User: The target is a Big-1 domain-containing protein from Flavobacteriales, and the binder is a 70-residue minibinder.

Target: MKTKFFKATILALLTIFTISCSKDDDSSSTETGGGSSTTTNTWVKLTATTSTGVVKPNYIIMMFDQPVTSSSALPPIKKQVTTDANGLAYFDLNSMITSTTPTTYYFEAFVSNGSGGYIWKSVTHYQTNLAKGTMATSSIIVN

Starting design: EDEEVVEVVEEVTEYSDGSYVLEIRYYDKNGKELYSFTYYFLPDGELYSIIIRDENDDLHIYQIGERRLQ

Co-folded model of the target and the binder:
């Protein structure tokens, strides 16, 4: 039913423009008050490393409540954390994960492309069941 | 690089909720896909995401509007 035999001529399709990530875009605003001293017992720690074990700082790890596929738009981002100098992303989930019913969450790694977009870098795709009180440590292999 | 675009294929897929996706793929003379652009639209026609697959197979993802944080 969908055919790929459209003979598009050079009708170059004006495209390119509005690629601007209008405004903001990077909600890098530290919206969570990580500066507050609280007892935290629901969290996920993920380390981004290459397949040969090299840690990758400055990778953006995004958390989703749906699987991420290359064939669809990115699902809404529940939270994102940029890896530190040791490649570690710490997700403090106390305020987000308050139910005792386990729910599956999905994590993927990206880097900024310098123009308002993100390049998907995950080689492995981490998922885990989270409920209030879950503490998980793992890694994501990235390119 | 001597690879040159000789064919462009466009496809539109519309979903039951009225949203739709425009995909544009660019090929060289040997039928190799060089890069592609995928545009994601809400039912009202608002563009909310663009995914570009470049010549190195890297996916560049642009989130537009309110979907960037939920």
């Amino acid at each position: 039913m969908k055919t790929k035999f459209f003979k598009a001529t050079i009708l170059a399709l004006l495209t390119i423009f509005t690629i601007s990530c209008s405004k903001d875009d990077d909600s890098s605003s530290t919206e969570t008050g990580g500066g507050s001293s609280t007892t935290t017992n629901t969290w996920v720690k993920l380390t981004a490393t290459t397949s040969t074990g090299v840690v990758k700082p400055n990778y953006i790890i995004m958390m989703f409540d749906q699987p991420v596929t290359s064939s669809s738009a990115l699902p809404p981002i529940k939270k994102q954390v940029t890896t530190d100098a040791n490649g570690l992303a710490y997700f403090d989930l106390n305020s987000m994960i308050t139910s005792t019913t386990p729910t599956t969450y999905y994590f993927e790694a990206f880097v900024s492309n310098g123009s308002g977009g993100y390049i998907w870098k995950s080689v492995t795709h981490y998922q885990t069941n989270l409920a209030k009180g879950t503490m998980a440590t793992s890694s994501i292999i990235v390119n | 690089e001597d690879e040159e675009v000789v064919e462009v294929v466009e496809e539109v897929t519309e979903y039951s909720d009225g949203s739709y996706v425009l995909e544009i793929r660019y090929y060289d003379k040997n039928g190799k896909e060089l890069y592609s652009f995928t545009y994601y639209f809400l039912p009202d026609g608002e563009l909310y995401s663009i995914i570009i697959r470049d010549e190195n197979d890297d996916l560049h993802i642009y989130q537009i509007g309110e979907r960037r944080l939920q």

How does the design sit?

Advisor: Its fifth strand pairs with a target strand, through backbone hydrogen bonds from binder Leu59 and Ile61 to target Trp120 and Tyr118, respectively. Binder His60 and Tyr62 hydrogen-bond to target Asn113, while binder Asp58 lies against target Ile119. Nearby, the binder's Tyr40, Tyr48, Gln63 and tail rest along the target loop from Ser72 to Ile77.

Structures and outcomes here are computed, not measured, with each swap's effect inferred from the predicted interface. Each design is built on and compared with the incumbent, the best so far. All swaps are in the binder.

User: What comes of Asp58Leu, Leu59Thr and Leu69Arg?

Advisor: Predicted binding is reduced, so the start stays. The original side chains meet target Ile119, Ser70, Trp120 and Ile77, but the variant cannot be placed reliably. Short, polar threonine may cover target Trp120 less well than leucine, though any of the swaps could be responsible.

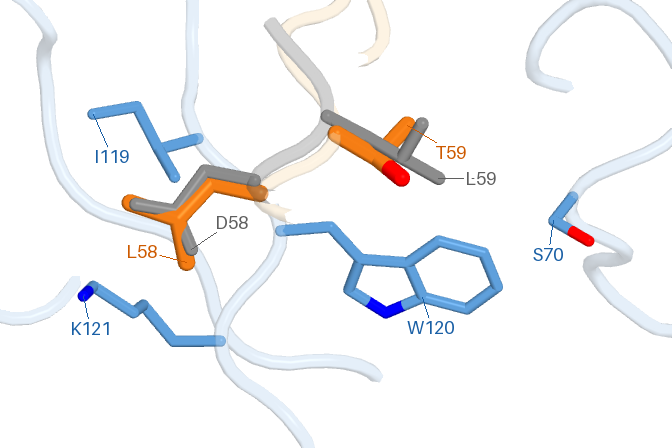
Leu59Thr and Asp58Leu are overlaid on the earlier pose near target Ser70, Ile119 and Trp120, with old side chains gray, new ones orange and target residues blue. Here and below, any dashes link polar atoms that lie close in one sampled model; the text goes by what most predictions agree on, which may be fewer bonds.

User: And Tyr40Phe, Gln63Ile and Leu69Asn?

Advisor: The calculation disfavors this design. In the incumbent, these positions lean on the target loop, at Ser72 and Ala73, at Leu74, and at Ile77, respectively. With no dependable pose for the variant, its contacts cannot explain the loss.

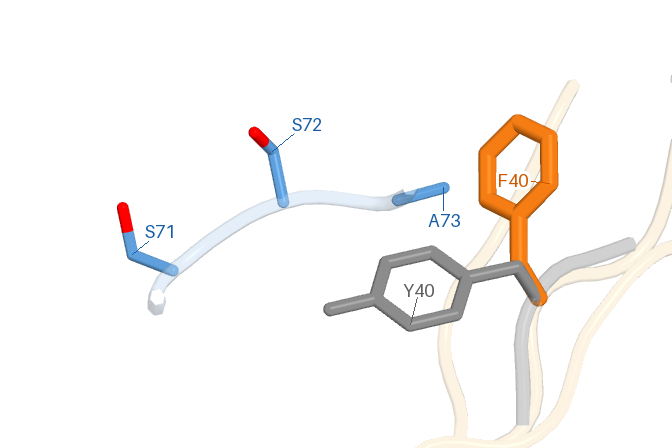
Tyr40Phe is overlaid on the earlier pose beside target Ser71, Ser72 and Ala73.

User: What about Gln63Ile with Ile64Leu?

Advisor: That is a large predicted loss. Binder Gln63 ends the fifth strand against target Leu74, while Ile64, in the following loop, has no lasting partner. The variant's placement is uncertain, leaving the cause open.

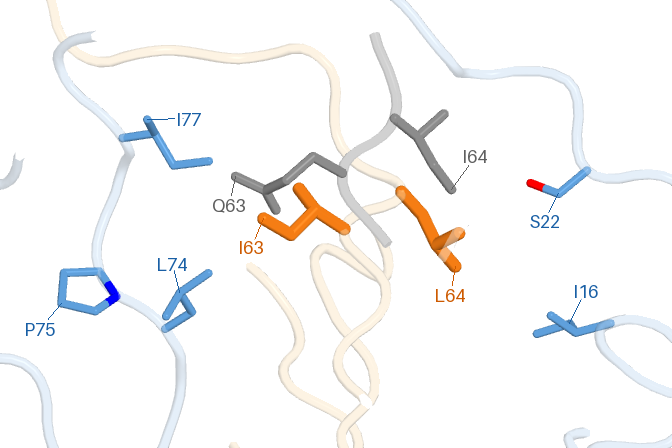
Gln63Ile and Ile64Leu appear with target Ile16, Ser22, Leu74 and Ile77.

User: How does Tyr62Gln fare?

Advisor: It is predicted to impair binding severely, and the start remains the incumbent. This fifth-strand tyrosine lies against target Ile19, Gly116 and Gly117 and hydrogen-bonds to target Asn113. Glycines leave backbone exposed for a flat ring to cover. Glutamine can form hydrogen bonds but probably cannot replace that broad surface, although there is no trustworthy pose to confirm this.

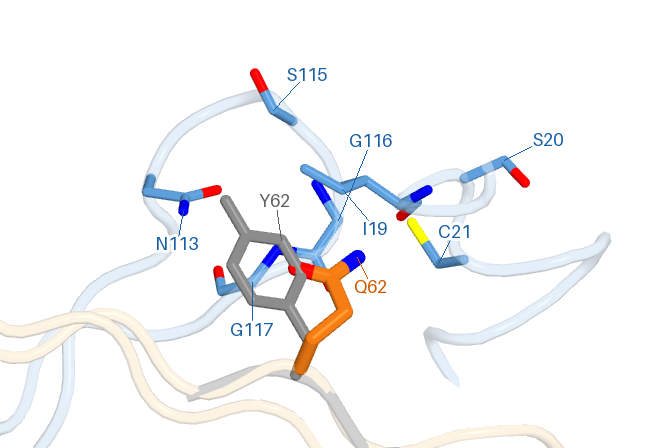
Tyr62Gln is overlaid on the earlier pose among target Ile19, Asn113, Gly116 and Gly117.

User: What does Ser49Gln do?

Advisor: Predicted binding is improved, and this design becomes the incumbent. On the fourth strand, serine only grazes target Ala73. Glutamine packs against target Ala73 and Leu74 and hydrogen-bonds to the Leu74 backbone, so its longer reach plausibly explains the gain. The binder also shifts: its Leu69 picks up target Pro76, while its Tyr62 and Gln63 ease away from target Ile19 and Leu74.

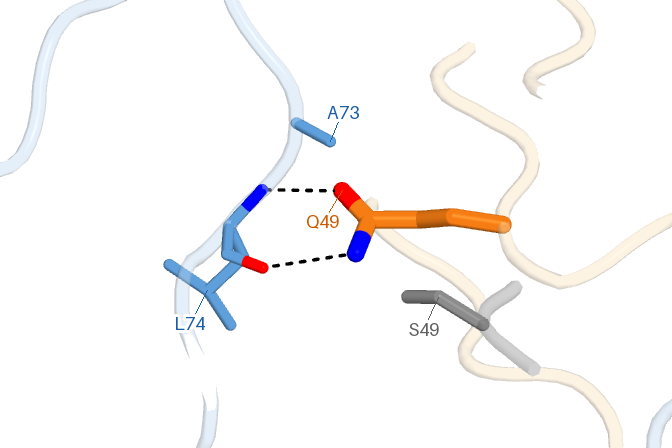
Ser49Gln is shown beside target Ala73 and Leu74.

User: What happens with Tyr35Ser and Asp58Glu?

Advisor: Predicted binding is essentially unchanged, so neither is kept. Third-strand position 35 loses a faint contact with target Phe6. Binder Glu58 stays against target Ile119 and adds a salt bridge to target Lys121, while a shift brings binder Ile61 onto target Trp120. The charge pair may earn little because water competes for both partners.

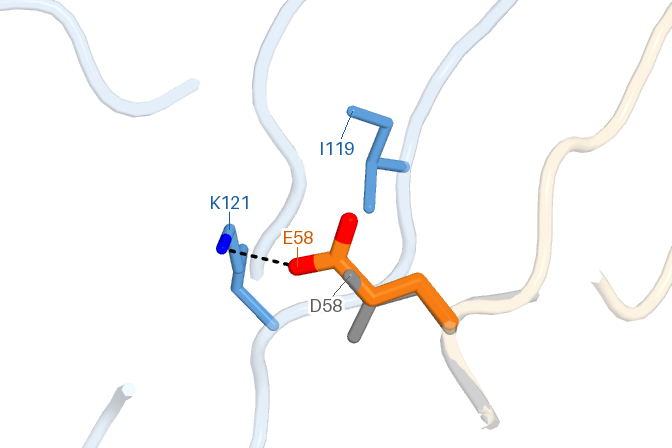
Asp58Glu appears near target Ile119 and Lys121, with the old binder overlaid on the new pose.

User: And Ile64Val?

Advisor: It is computed to be neutral. In the incumbent, this loop isoleucine rests on target Phe17. The smaller valine merely brushes target Ser20, and binder Leu69 slips off target Pro76, suggesting that neither lost contact matters much.

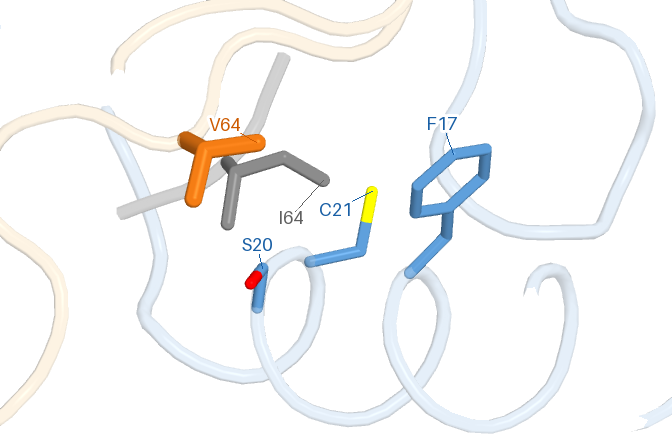
Ile64Val is shown with target Phe17, Ser20 and Cys21.

User: What about Ile64Leu alone?

Advisor: The calculation has no real preference, so Ile64 stays. Leucine, equally large but differently branched, finds no steady partner, and the same packing on target Phe17 and Pro76 disappears. This position appears tolerant of similar hydrophobic residues.

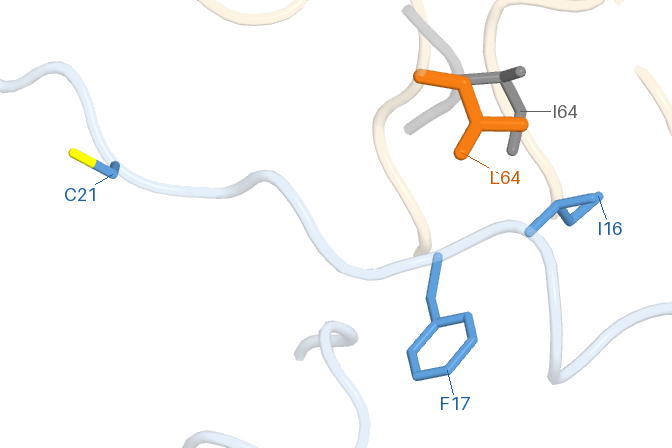
Ile64Leu is shown with target Ile16, Phe17 and Cys21.

User: How do Val9Glu, Val12Ile and Ile51His fare together?

Advisor: They give a predicted gain, and all three are carried forward. First-strand positions 9 and 12 have no consistent target contact before or after. On the fourth strand, Ile51 skims target Ser72 and Ala73, whereas histidine also lightly reaches target Ser70 and Leu74. The pose adjusts, with binder Ile61 trading target Phe110 for Trp120 and binder Leu69 loosening from target Pro76. A polar ring may suit the serine-rich loop, but this design does not isolate it.

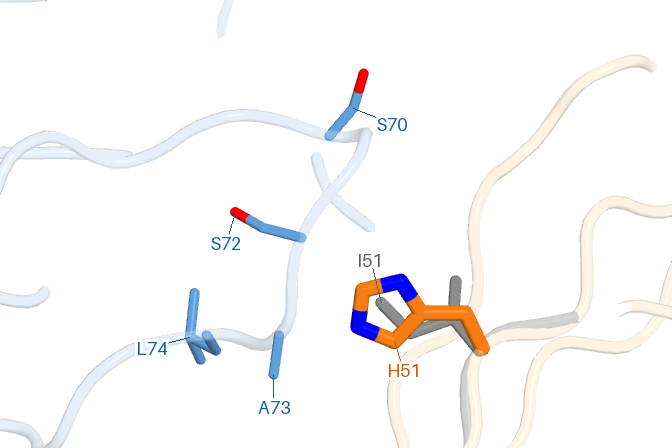
Ile51His appears by target Ser70, Ser72, Ala73 and Leu74, with the old binder overlaid on the new pose.

User: What follows from Tyr15Phe and Tyr35Phe?

Advisor: Predicted binding holds level, and the incumbent stands. Each swap removes a hydroxyl, on the first and third strands, from a ring that does not steadily engage the target in either form. A salt bridge appears between binder Arg68 and target Asp25, without evident benefit.

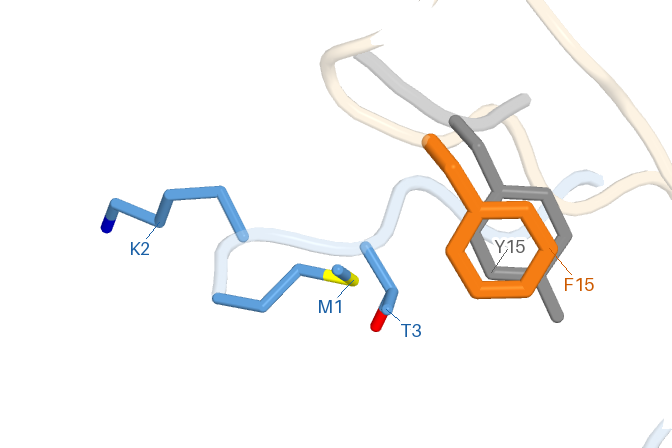
Tyr15Phe is shown with target Met1, Lys2 and Thr3.

User: And Tyr40Phe by itself?

Advisor: There is no appreciable predicted change, so tyrosine stays. Either ring on the third strand covers target Ser72 and Ala73, implying that the hydroxyl is dispensable. The pose moves, and binder Ile61 loses its packing against target Trp120.

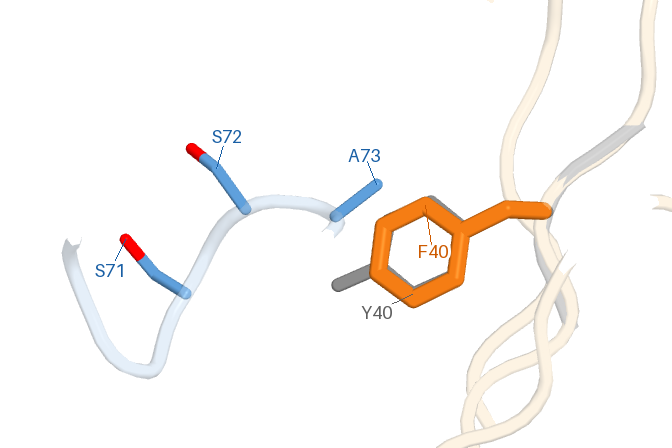
Tyr40Phe appears by target Ser71, Ser72 and Ala73, with the old binder overlaid on the new pose.

User: What about His51Ile with Leu69Asn?

Advisor: This pair is computed to be strongly unfavorable and is dropped. Position 51 gives up its light contacts with target Ser70 and Leu74. In the tail, leucine grazes target Asp25 through Ser28, Pro76 and Ile77, whereas asparagine reaches only Ile77. Binder Ile61 also leaves target Trp120, but that happens with Tyr40Phe too, at no clear cost. Several light contacts may add up, though the swaps cannot be separated.

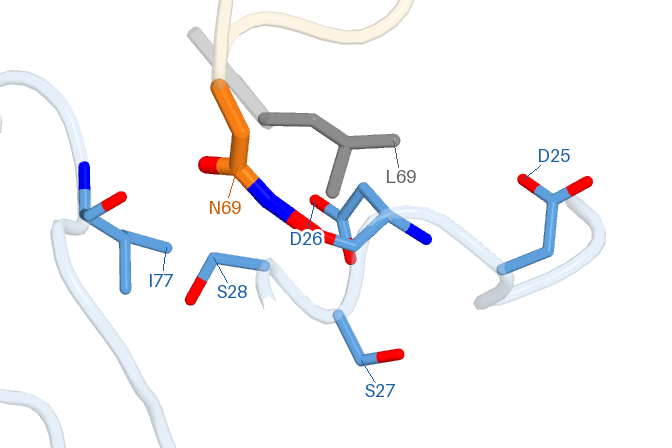
Leu69Asn is shown with target Asp25, Asp26, Ser27, Ser28 and Ile77.

User: And Val8Arg, His51Ile and Leu59Val?

Advisor: Predicted binding is sharply reduced, so none is kept. First-strand position 8 goes from brushing target Ile10 and Leu11 to brushing only Leu11, and position 51 again touches less of the loop. Binder Val59 keeps the backbone hydrogen bond to target Trp120 but loses leucine's packing there and on target Ser70, presumably for lack of reach. Binder Ile61 comes off that tryptophan too. His51Ile is common to this large loss and the previous one, which implicates it without proof.

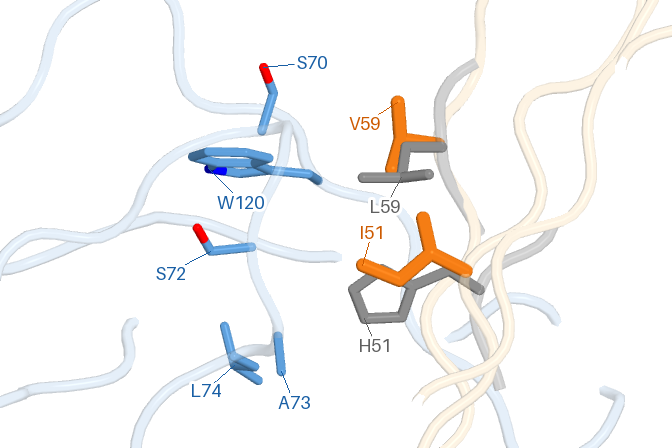
Leu59Val and His51Ile appear with target Ser70, Ser72, Ala73, Leu74 and Trp120.

User: What do Glu14Arg and Tyr39Gln do?

Advisor: The calculation neither favors nor disfavors them, and the incumbent remains. The first-strand charge reversal has no steady target partner, and the third-strand tyrosine gives up only a glancing touch on target Phe17. Binder Ile61 again shifts off target Trp120 without a clear penalty.

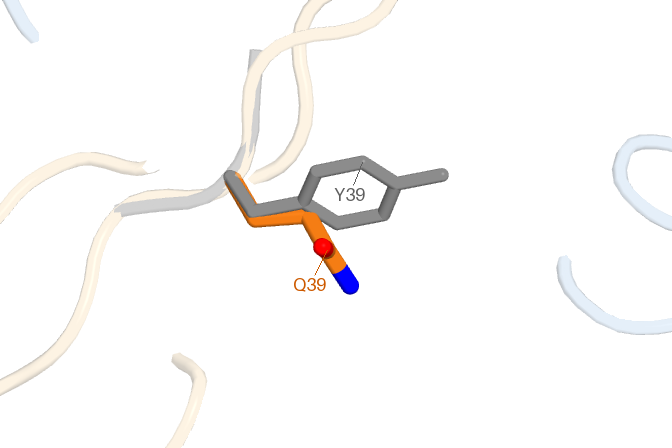
Tyr39Gln is shown with the old binder overlaid on the new pose and no target residue near enough to draw.

User: How about Ser19Thr, Tyr35Phe and Glu55Arg?

Advisor: Predicted binding stays about the same, and they are not retained. These sites lie on the second strand, the third strand and a loop. Although the pose shifts, none holds a target contact before or after, which probably explains the indifference.

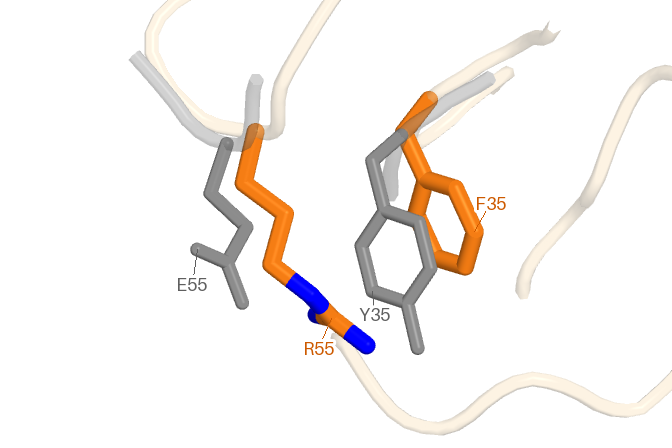
Tyr35Phe and Glu55Arg are shown with no target residue within drawing range.

User: And Glu10Leu with Ser16Asp?

Advisor: The pair is computed to make little difference and is left out. First-strand Glu10 grazes target Phe6 and Ala8. In the shifted pose, leucine has no regular contact despite being more hydrophobic, and loop position 16 has none with either residue.

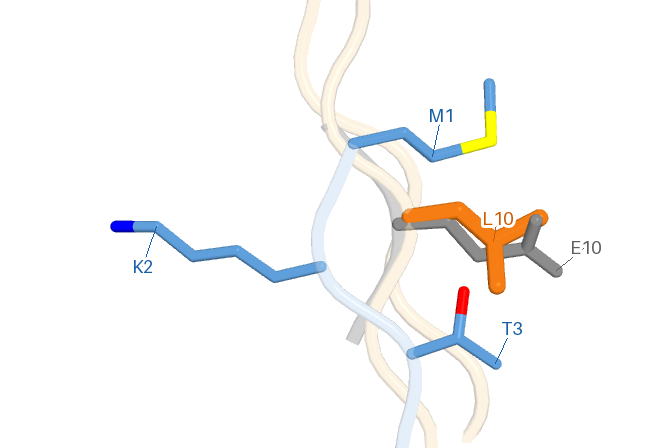
Glu10Leu appears with target Met1, Lys2 and Thr3, with the old binder overlaid on the new pose.

User: What does Tyr35Phe do alone?

Advisor: It leaves predicted binding unchanged, so tyrosine stays. Neither ring steadily meets the target, in keeping with the neutral combinations that contain this swap.

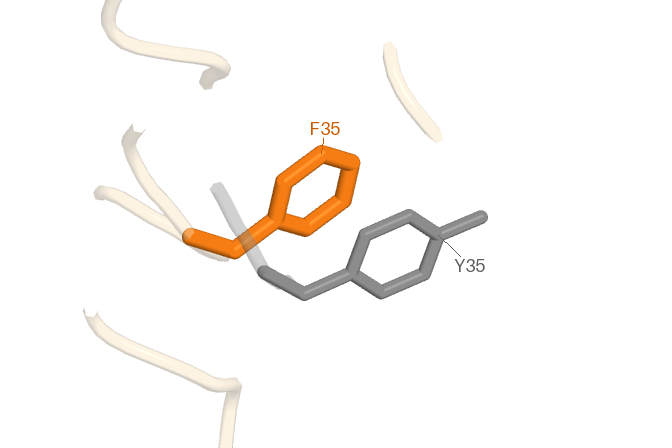
Tyr35Phe is shown with no target residue close enough to draw.

User: What about Glu10Leu with Gln63Ile?

Advisor: The calculation favors this design, making it the incumbent. Position 10 again loses its faint contacts. On the fifth strand, Gln63 skims target Leu74 and Ile77, and after a shift isoleucine lightly touches those plus target Ser20 and Tyr118. A nonpolar side chain may suit these mostly hydrophobic neighbors. Since Glu10Leu is neutral alongside Ser16Asp, Gln63Ile is the likelier contributor, though it is never tested alone. It also appears in two disfavored variants of the start, so any benefit seems to depend on context.

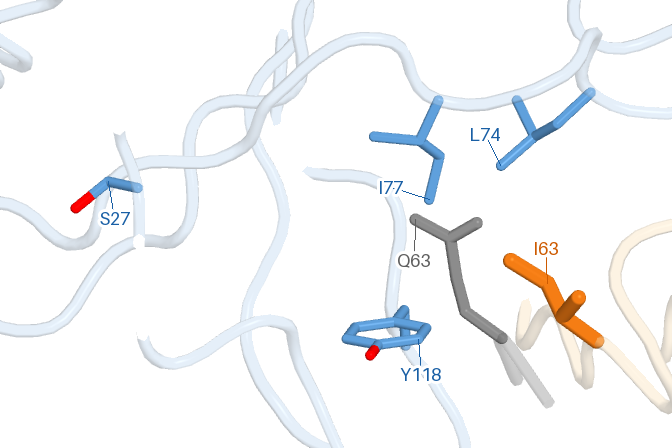
Gln63Ile is shown among target Ser27, Leu74, Ile77 and Tyr118.

User: And Arg67Pro?

Advisor: No clear gain or loss is predicted, and arginine stays. In the binder's tail, proline turns a passing touch on target Pro76 into ring-against-ring packing as the pose shifts. The contacts do not explain why the closer fit brings no advantage.

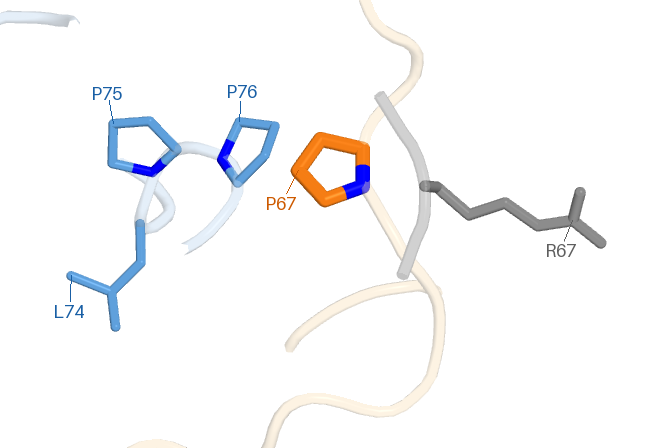
Arg67Pro appears near target Leu74, Pro75 and Pro76, with the old binder overlaid on the new pose.

User: Which design is best overall?

Advisor: The one carrying Val9Glu, Glu10Leu, Val12Ile, Ser49Gln, Ile51His and Gln63Ile. Its predicted binding is greatly improved over the start, and its interface is modelled with confidence. The strand pairing persists, and in this pose binder Ile12, Tyr15 and Ile64 also rest on target Phe6, Met1 and Thr18, respectively.

Final design: EDEEVVEVELEITEYSDGSYVLEIRYYDKNGKELYSFTYYFLPDGELYQIHIRDENDDLHIYIIGERRLQ

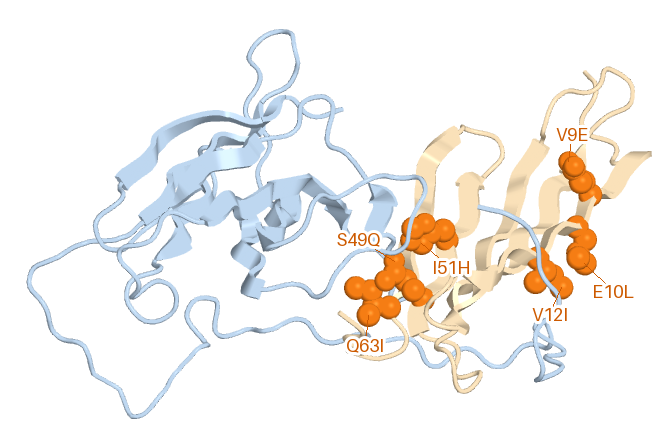
The whole final complex shows the target in pale blue and the binder in pale orange, with side chains that differ from the start as orange spheres.

User: What does this target want from a binder?

Advisor: The predictions favor a strand that pairs with target Tyr118 and Trp120 and presents substantial hydrophobic side chains, as binder Leu59 and Ile61 do. On that strand's other face, binder His60 and Tyr62 supply rings that hydrogen-bond to target Asn113, and position 58 accepts either acidic residue.

Along the target loop from Ser70 to Leu74, the favored designs have aromatics at binder positions 40 and 48, though 48 is never varied, and a glutamine at 49 long enough to bond to the backbone. Histidine at 51 and, in that setting, isoleucine at 63 also look favorable, on evidence from combined swaps.

The predictions argue against trading binder Tyr62 for glutamine and, less certainly, against shortening Leu59, reverting His51 or making Leu69 polar. Added salt bridges and swaps on the fringe of the interface generally bring little predicted gain.